Reshaping a nanobody against an acidic patch on an N-acetyltransferase

The site on this Phyllobacteriaceae N-acetyltransferase posed a problem of mixed chemistry. Its loops and short helical stretches were crowded with aspartates and glutamates, yet among them lay leucines, prolines, exposed backbone groups and an arginine. Any binder had to accommodate charged and nonpolar groups within a small area, while paying for the water it displaced from the carboxylates.

Target sequence: MVGSVESAHWRAMTPEDVDEVDRIAQIVHPGLPEDRDVLAEKLKLHPEGCFILSNSADGTTLGYLFSHPWKAADAPDLDRLIGELPEPEVYYIHDIALLPAARGLRAGHTASRMIEAHARELGFERMALVSVNNSTGFWVQQGFRIFQVPELAAKLETYGCDAVYMTRILAENPA

Starting nanobody (VHH) sequence: QVQLQESGGGLVQAGGSLRLSCAASGNISDFYQMGWYRQAPGKEREFVAAIRKSGTALYADSVKGRFTISRDNAKNTVYLQMNSLKPEDTAVYYCASGGRAYWGQGTQVTVSS

Predicted structure:
């Protein structure tokens, strides 16, 4: 019998969380996820954009997210170190990964709102992401739109056959 | 810039073994992971195995206990030892770098029943 999770909350990621993030990435991302050191670098480069979904009852980790500043009309190379963040143009959602036990908690919606608030606080006017694993419908509901970038086509193929670049303009008065 | 070339495929009877090699033109020690994928006719390409720079190996459930991935950084080569082969393992096998930025041309493995 698998117990259900009644509630969860997002909290700041710490270096001590990275091993568990790595294990969750291997479960959630079929095929070859990004390496542990590549994930750890994102925490080093922009810690305020990195979070853990924690089970409110016992503190177990149910998911994670990575977000950071990035260039417009571009996406990071997968499984490569960034080194130094580029001149910021958009706020980028790199990965949101949830274990199956977190389904039904609206954790993705909560993450989207939390990242939006963070991006506005930093002064960004636009967010971006690459939608994969048939997630385009979810992101449209979060206010994102498909944005065609022909120059990005080869890189999008490395993300997956259904990968699309999406953007969202942040309004002055959020909904 | 890296070029990858697979070799070692062929025809083998069920229960047999094959060893695939992936030779790289670039320095594979610069990649955090190297891996193998396969694609059977009419099916999507699927993950088989990967080996991290640390030496840790990752396997798809369908091959655990039968396949072993290894790397030899001095020879710039990744290996896939395939034992106890089944007809279901019939596919074109591809070597790939982490992030799927570089792919080989593929090598055919055919397992007869």
């Amino acid at each position: 019998m698998v117990g259900s999770v009644e509630s969860a909350h997002w909290r700041a990621m710490t270096p001590e969380d990275v091993d568990e993030v790595d294990r969750i990435a291997q479960i959630v991302h079929p095929g070859l996820p990004e390496d542990r050191d590549v994930l750890a670098e994102k925490l080093k480069l922009h810690p305020e954009g990195c979070f853990i979904l924690s089970n409110s009852a016992d503190g177990t980790t149910l998911g994670y997210l990575f977000s950071h500043p990035w260039k417009a009309a571009d996406a990071p190379d997968l499984d490569r170190l960034i080194g130094e963040l580029p001149e910021p143009e958009v706020y980028y959602i790199h990965d949101i990964a949830l274990l199956p036990a977190a389904r039904g908690l609206r954790a993705g919606h909560t993450a989207s709102r939390m990242i939006e608030a963070h991006a506005r606080e930093l002064g960004f006017e636009r967010m971006a992401l690459v939608s994969v694993n048939n997630s385009t419908g979810f992101w449209v509901q979060q206010g994102f739109r498909i944005f065609q970038v022909p120059e990005l086509a080869a890189k999008l193929e490395t993300y997956g056959c259904d990968a699309v670049y999406m953007t969202r303009i942040l309004a002055e008065n959020p909904a | 810039q890296v070029q990858l070339q697979e070799s070692g495929g062929g025809l083998v009877q069920a229960g047999g073994s094959l060893r695939l090699s992936c030779a790289a033109s670039g320095n594979i020690s610069d990649f955090y992971q190297m891996g193998w994928y396969r694609q059977a006719p009419g099916k999507e390409r699927e993950f088989v195995a990967a080996i991290r720079k640390s030496g840790t190996a990752l396997y798809a459930d369908s091959v655990k206990g039968r396949f072993t991935i290894s790397r030899d950084n001095a020879k710039n080569t990744v290996y896939l030892q395939m034992n106890s082969l089944k007809p279901e393992d019939t596919a074109v096998y591809y070597c790939a770098s982490g992030g799927r930025a570089y792919w080989g041309q593929g090598t055919q493995v055919t397992v007869s029943s």

All structures and outcomes here were computed, and none was tested by experiment. Residues are numbered sequentially along each chain, not by an antibody scheme.

In the starting model, the binder's CDR1 placed Tyr32 against target Asp35, Asp37, Val38 and Leu81, with Gln33 between target Pro33 and Asp79. Framework Phe47 and CDR2 Ala50 rested on target Leu32. CDR2 Arg52 formed salt bridges with target Asp22 and Asp35, and CDR3 Arg100 hydrogen-bonded to the backbone of target Thr158. This design served as the first lead, and each candidate was built from and compared with the current lead.

1. Asparagine in place of Leu58, in the binder's CDR2, was predicted to destabilize the complex. The leucine had only grazed target Gln26, and the asparagine merely brushed target Gly31. Elsewhere, binder Asp30 gained a salt bridge with target Arg80, but binder Phe47 lost its packing on target Leu32, and binder Gln33 now bonded to target Asp79 through its backbone instead. These indirect shifts may have mattered more than the faint contact at position 58. The starting design remained the lead.

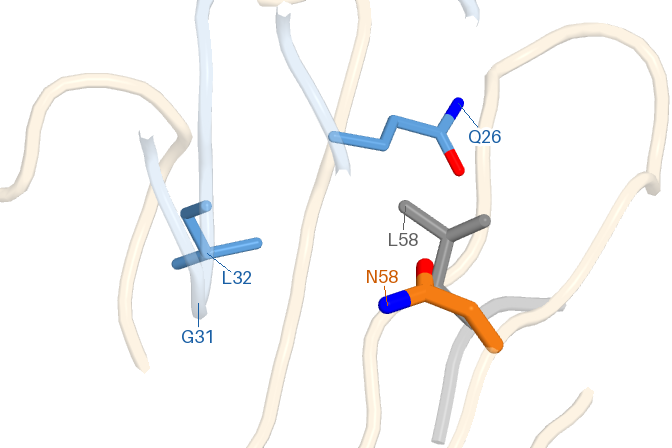
Asparagine in place of binder Leu58, with the old side chain in gray, the new one in orange and target Gln26, Gly31 and Leu32 in blue. These views use one predicted model apiece and draw its polar contacts as dashes; the description keeps to bonds found in a majority of the models.

2. With lysine in place of Gln33 in CDR1, the prediction was a large destabilization. The glutamine had hydrogen-bonded to target Asp79 and the backbone of target Pro33 while lying against Asp35. The lysine candidate yielded no reliable binding arrangement and was dropped. A positive charge looks attractive near two aspartates, but a long, charged side chain may have been hard to accommodate so close to the target's backbone.

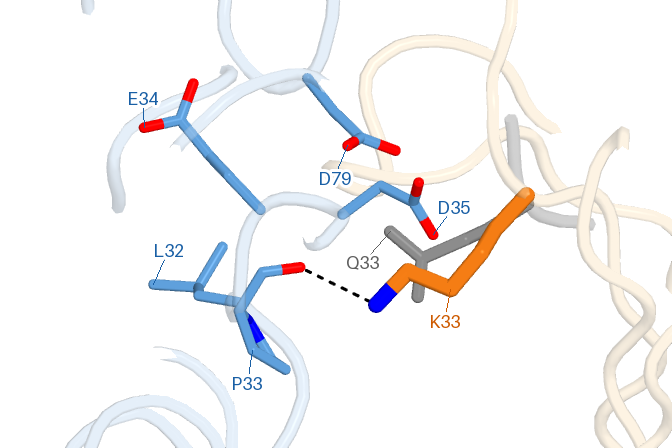
Lysine in place of binder Gln33, shown with target Leu32, Pro33, Glu34, Asp35 and Asp79.

3. This candidate carried lysine in place of Arg52 in CDR2 and asparagine in place of Gly99 in CDR3. Together they were predicted to destabilize the complex severely, and the model could not place the binder with confidence. Lysine kept the charge but lacked the broad guanidinium group with which arginine had bridged target Asp22 and Asp35. Asparagine added bulk where glycine had lightly touched target Leu78, Asp79 and Thr158. Either mutation could have been responsible, and neither was kept.

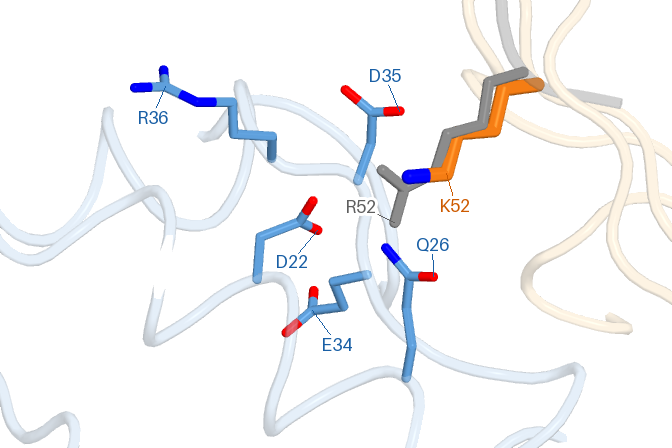
Lysine in place of binder Arg52, shown with target Asp22, Gln26, Glu34, Asp35 and Arg36.

4. A large predicted destabilization followed from glutamate in place of Gly98 in CDR3. The glycine had just reached target Leu32, Leu78 and Asp79, and no trustworthy pose emerged for the mutant. Glutamate probably brought both unwanted volume and a negative charge next to Asp79. A glycine with few contacts can still matter by leaving room. The lead was unchanged.

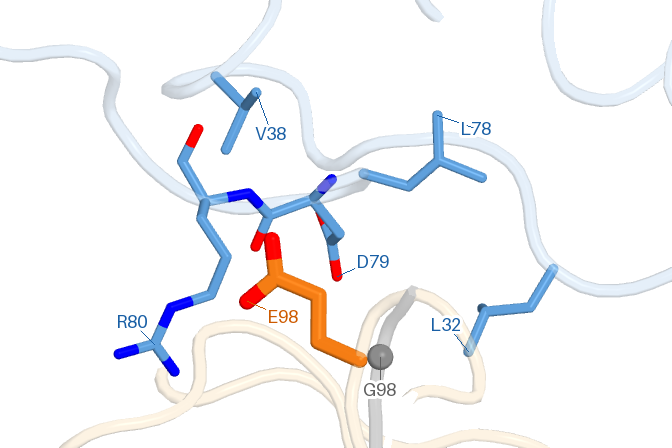
Glutamate in place of binder Gly98, overlaid on the earlier design's pose with target Leu32, Val38, Leu78, Asp79 and Arg80.

5. Arginine in place of Tyr32 in CDR1 was predicted to stabilize the complex. The tyrosine had packed against target Asp35, Asp37, Val38 and Leu81 without offering the aspartates a countercharge. Arginine formed salt bridges with both Asp35 and Asp37, kept the Val38 contact and reached Asp79. Binder Asp30 also paired with target Arg80. The likely advantage was a side chain that could pack along its stem and meet carboxylates at its tip. This candidate became the current lead.

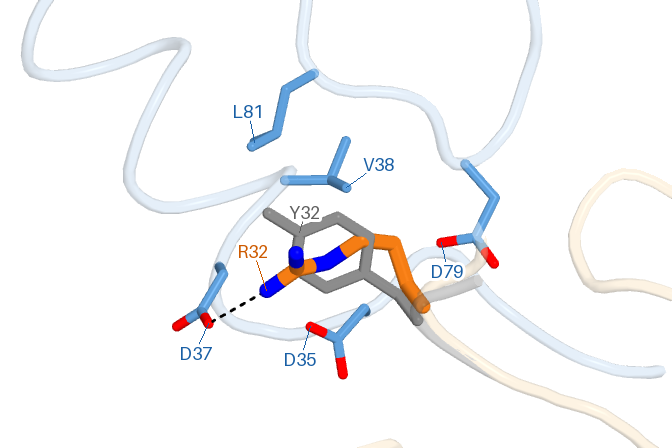
Arginine in place of binder Tyr32, shown with target Asp35, Asp37, Val38, Asp79 and Leu81.

6. Methionine in place of Arg52 strongly destabilized the predicted complex, leaving no dependable pose. Methionine is long and flexible but uncharged, so it could not reproduce the salt bridges with target Asp22 and Asp35. Because the mutation was made alone, it suggested that this lead needed arginine's polar head at that spot in CDR2. Arg52 was retained.

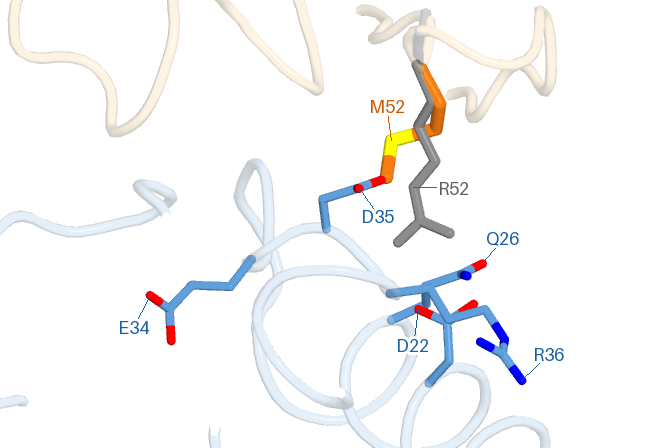
Methionine in place of binder Arg52, overlaid on the earlier design's pose with target Asp22, Gln26, Glu34, Asp35 and Arg36.

7. Tyrosine in place of Gly99 was predicted to be highly destabilizing. The glycine had sat at the edge of contact with target Leu78, Asp79 and Thr158, and with the aromatic ring present the binder found no convincing placement. The ring may have crowded the target's loop, or CDR3 may have needed glycine's backbone freedom. The current lead stood.

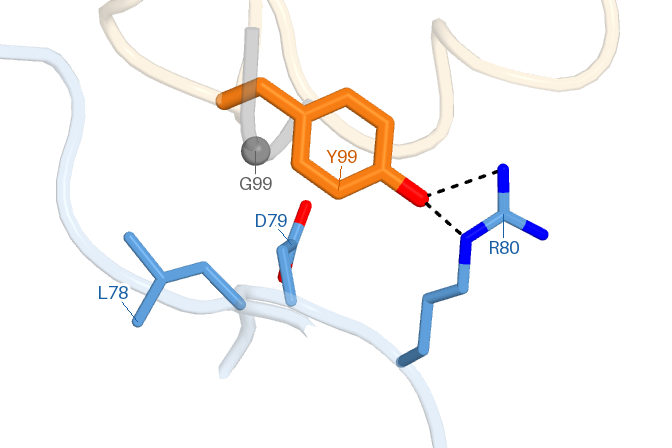
Tyrosine in place of binder Gly99, shown with target Leu78, Asp79 and Arg80.

8. Lysine in place of Gln33, now alongside Arg32, again gave a large predicted destabilization. In this lead the glutamine packed on target Leu32, Asp35 and Asp79 and hydrogen-bonded to Asp79 and the Pro33 backbone. The lysine candidate had no credible pose and was discarded. Since the positive charge had helped one position earlier in the chain, its value evidently depended on exact placement.

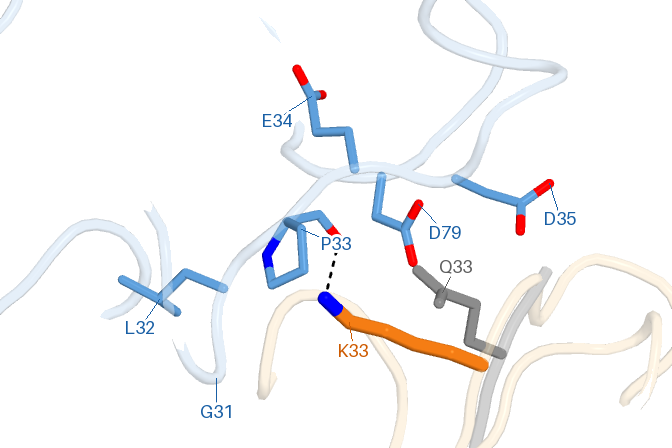
Lysine in place of binder Gln33, shown with target Gly31, Leu32, Pro33, Glu34, Asp35 and Asp79.

9. Combining lysine in place of Arg32 with glycine in place of Arg52 was predicted to destabilize the complex greatly. The two arginines had supplied salt bridges to target Asp22, Asp35 and Asp37, and the double mutant could not be positioned reliably. Glycine removed an entire charged side chain, making it the likelier cause in light of candidate 6, but this pair did not separate the effects. Both mutations were left behind.

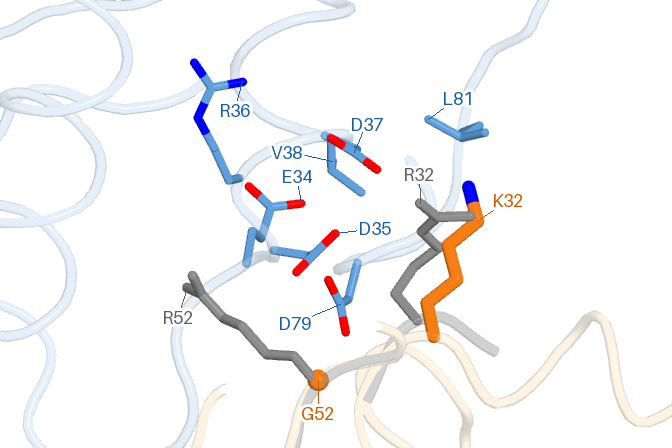
Lysine in place of binder Arg32 and glycine in place of Arg52, overlaid on the earlier design's pose with target residues including Asp35, Asp37, Val38 and Asp79.

10. When the binder had valine in place of Gln33, the complex was predicted to be more stable. Valine gave up glutamine's side-chain hydrogen bonding but packed against target Pro33, Glu34, Asp35 and Asp79, with its backbone bonding to Asp79. Its neighbors adjusted as well. Binder Phe47 gained contact with target Pro33, and the hydrogen bond from framework Tyr37 moved from the backbone of target Leu32 to that of Gly31. Binder Arg32 reached target Leu81 but lost its bridge to Asp37, and binder Ala50 left target Leu32. A compact, nonpolar side chain apparently seated better against this loop, despite the acids around it. This became the current lead.

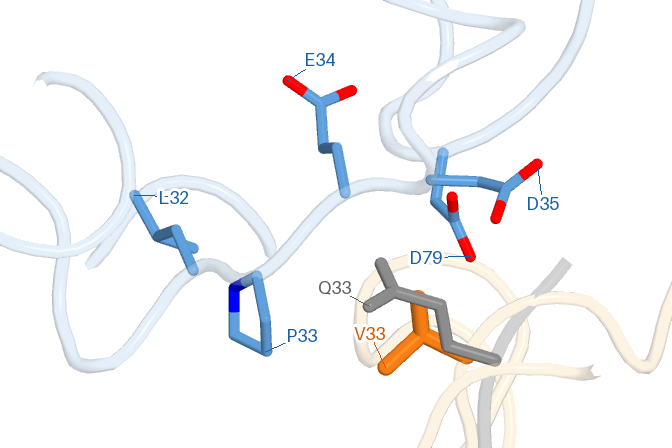
Valine in place of binder Gln33, shown with target Leu32, Pro33, Glu34, Asp35 and Asp79.

11. Two CDR3 mutations, serine in place of Gly99 and alanine in place of Arg100, were together predicted to destabilize the complex. The arginine had packed on target Leu32 and hydrogen-bonded to the backbones of Gly31, Thr158 and Tyr159, whereas alanine scarcely reached Leu32. Serine added packing on target Leu78 and binder Arg32 regained its bridge to target Asp37, but binder Phe47 and Ala50 both lost target Pro33. Losing arginine's backbone bonds was a plausible cause, though serine could have contributed. The lead kept both original residues.

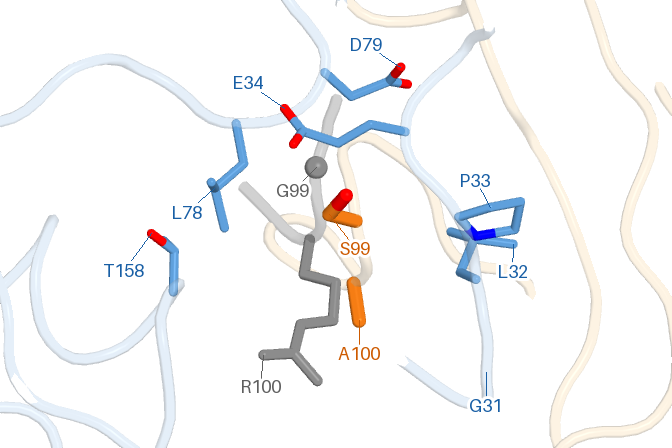
Serine in place of binder Gly99 and alanine in place of Arg100, shown with target residues including Gly31, Leu32, Leu78 and Thr158.

12. Threonine in place of Leu58 in CDR2, together with arginine in place of Ala101 in CDR3, was predicted to stabilize the complex. Threonine packed on target Gln26 as leucine had in the lead. The alanine had hardly touched target Thr158, but arginine stretched across Asp77 and Arg80 and hydrogen-bonded to the Leu78 backbone, although this put it near the like charge of Arg80. Binder Arg32 switched its salt bridge from target Asp35 to Asp37, which binder Lys53 also engaged. Binder Arg52 traded a bond to the target's Glu34 backbone for packing on Gln26, and binder Phe47 left target Pro33. The added CDR3 contacts offered a possible explanation, but neither mutation was examined alone. Both entered the current lead.

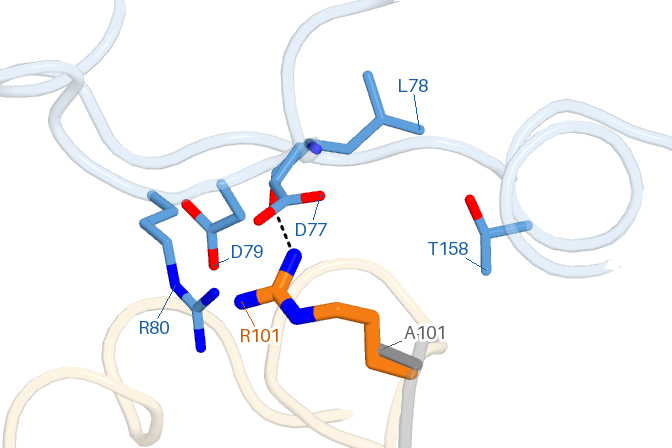
Arginine in place of binder Ala101, shown with target Asp77, Leu78, Asp79, Arg80 and Thr158.

13. Isoleucine in place of Val33 left the predicted stability essentially unchanged. It packed on the same target residues, Pro33, Glu34, Asp35 and Asp79, and preserved the backbone bond to Asp79. Binder Arg32, Arg52 and Lys53 picked up contacts with target Val38 or Asp35, while binder Ala50 lost target Pro33. The position seemed to tolerate an extra carbon without profiting from it, so valine stayed.

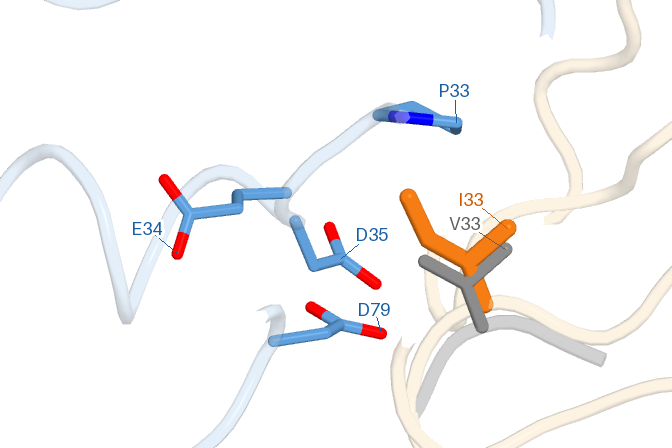
Isoleucine in place of binder Val33, shown with target Pro33, Glu34, Asp35 and Asp79.

14. With lysine in place of Val33, the modelled complex was sharply destabilized. Lysine kept the backbone bond to target Asp79 and packed on Leu32 and Pro33, but it lost valine's packing on the three acidic residues and formed no salt bridge. Binder Tyr37 lost its bond to target Gly31, and binder Ala50 lost target Pro33. A charge lodged against nonpolar residues without a partner could also account for the earlier lysine results here. The mutation was not adopted.

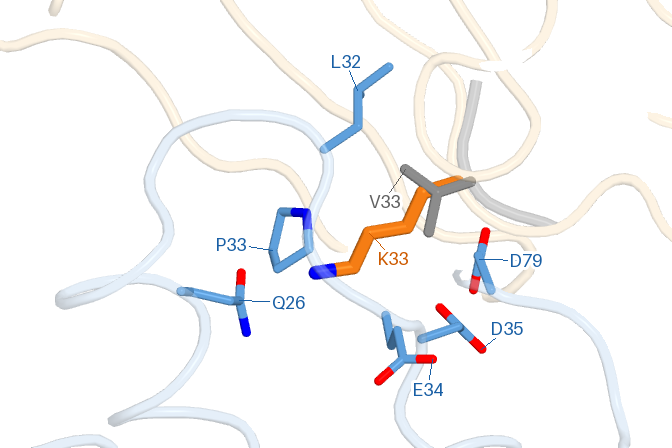
Lysine in place of binder Val33, shown with target Gln26, Leu32, Pro33, Glu34, Asp35 and Asp79.

15. Asparagine in place of Thr58 made no appreciable difference to predicted stability. Threonine's packing on target Gln26 gave way to glancing contacts with Gln26 and Pro30. Asparagine had been unfavorable against leucine in the starting design, so the effect of this peripheral position may have depended on the rest of the interface. The current lead kept threonine.

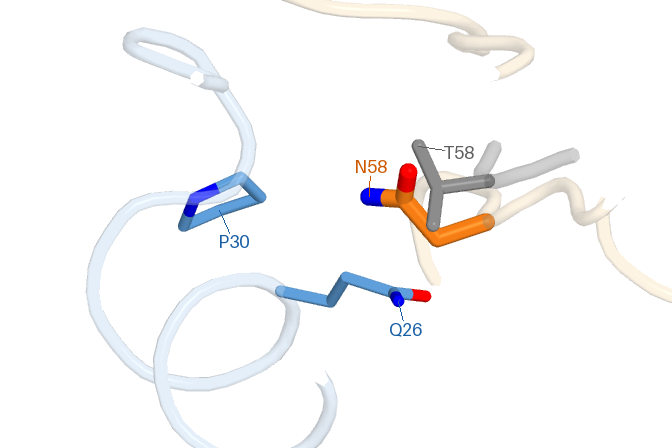
Asparagine in place of binder Thr58, shown with target Gln26 and Pro30.

16. Leucine in place of Ala50 in CDR2 and glutamate in place of Arg101 in CDR3 jointly produced a large predicted destabilization. Leucine added target Gly31 to alanine's contact with Pro33, and binder Thr58 shifted from target Gln26 to Pro30. Glutamate replaced the like-charge encounter with a salt bridge to target Arg80, but gave up the Asp77 packing and the Leu78 backbone bond. An acid near Asp77 and Asp79 may have cost more than one ion pair returned, or leucine may have crowded the target's loop. The two effects could not be separated, and the lead stood.

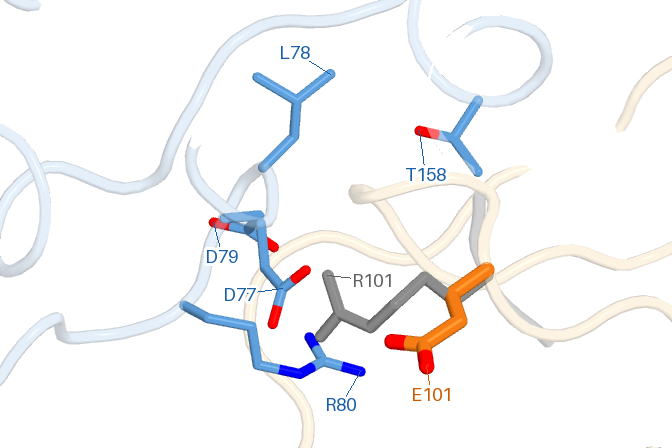
Glutamate in place of binder Arg101, shown with target Asp77, Leu78, Asp79, Arg80 and Thr158.

17. Lysine in place of Arg32 was predicted to be neutral for stability. It preserved the salt bridge with target Asp37 and the packing on Asp35, Asp79 and Leu81, and it also touched Val38. Either long, positive side chain seemed to serve here. That pointed further toward Gly52 as the trouble in candidate 9, although the lead had changed since then. Arginine was retained.

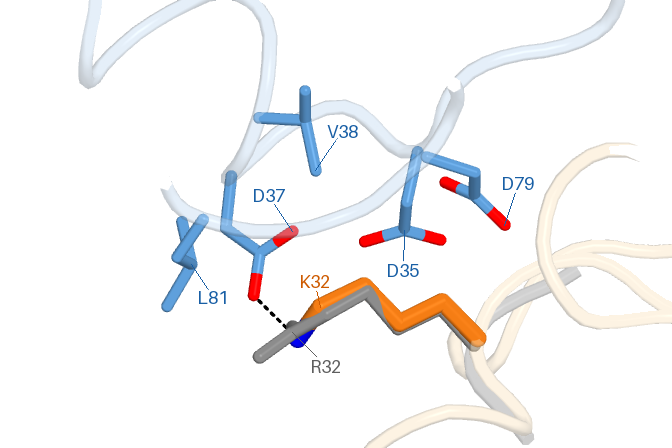
Lysine in place of binder Arg32, shown with target Asp35, Asp37, Val38, Asp79 and Leu81.

The best design overall was candidate 12, which differed from the start at Arg32, Val33, Thr58 and Arg101. Its interface was modelled with confidence, and its complex was predicted to be much more stable than the starting one.

Final nanobody sequence: QVQLQESGGGLVQAGGSLRLSCAASGNISDFRVMGWYRQAPGKEREFVAAIRKSGTATYADSVKGRFTISRDNAKNTVYLQMNSLKPEDTAVYYCASGGRRYWGQGTQVTVSS

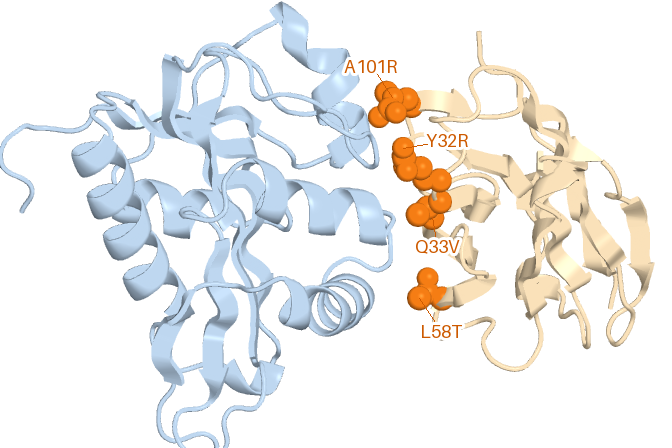
The whole final complex, with the target in pale blue, the binder in pale orange and the side chains that differ from the start as orange spheres.

For this target, the predictions favored positive charge at particular points around a compact nonpolar contact. Binder position 32 suited arginine or lysine, which could reach target Asp37 while packing along Asp35, Asp79 and Leu81. Position 33 suited valine or isoleucine against the target's Pro33 to Asp35 stretch, with a backbone bond to Asp79. Every candidate that replaced Arg52 fared much worse, although in the final model this residue packed on target Gln26 and its early salt bridges were absent. In CDR3, the favored design had Arg100 and Arg101 bonding to the backbones of target Thr158 and Leu78, though their individual contributions were not isolated. Binder Tyr37, Phe47 and Ala50 supported the target's Pro30 to Pro33 loop, while binder Asp30 and Lys53 paired with target Arg80 and Asp37. Position 58 appeared less demanding.

The predictions argued against lysine at binder position 33, against removing the charge at 52, and against glutamate at 98 or a bulky ring at 99, where the glycines were best left in place. Even on this acidic surface, a charge appeared useful only where it could reach a partner without disturbing the packing around it.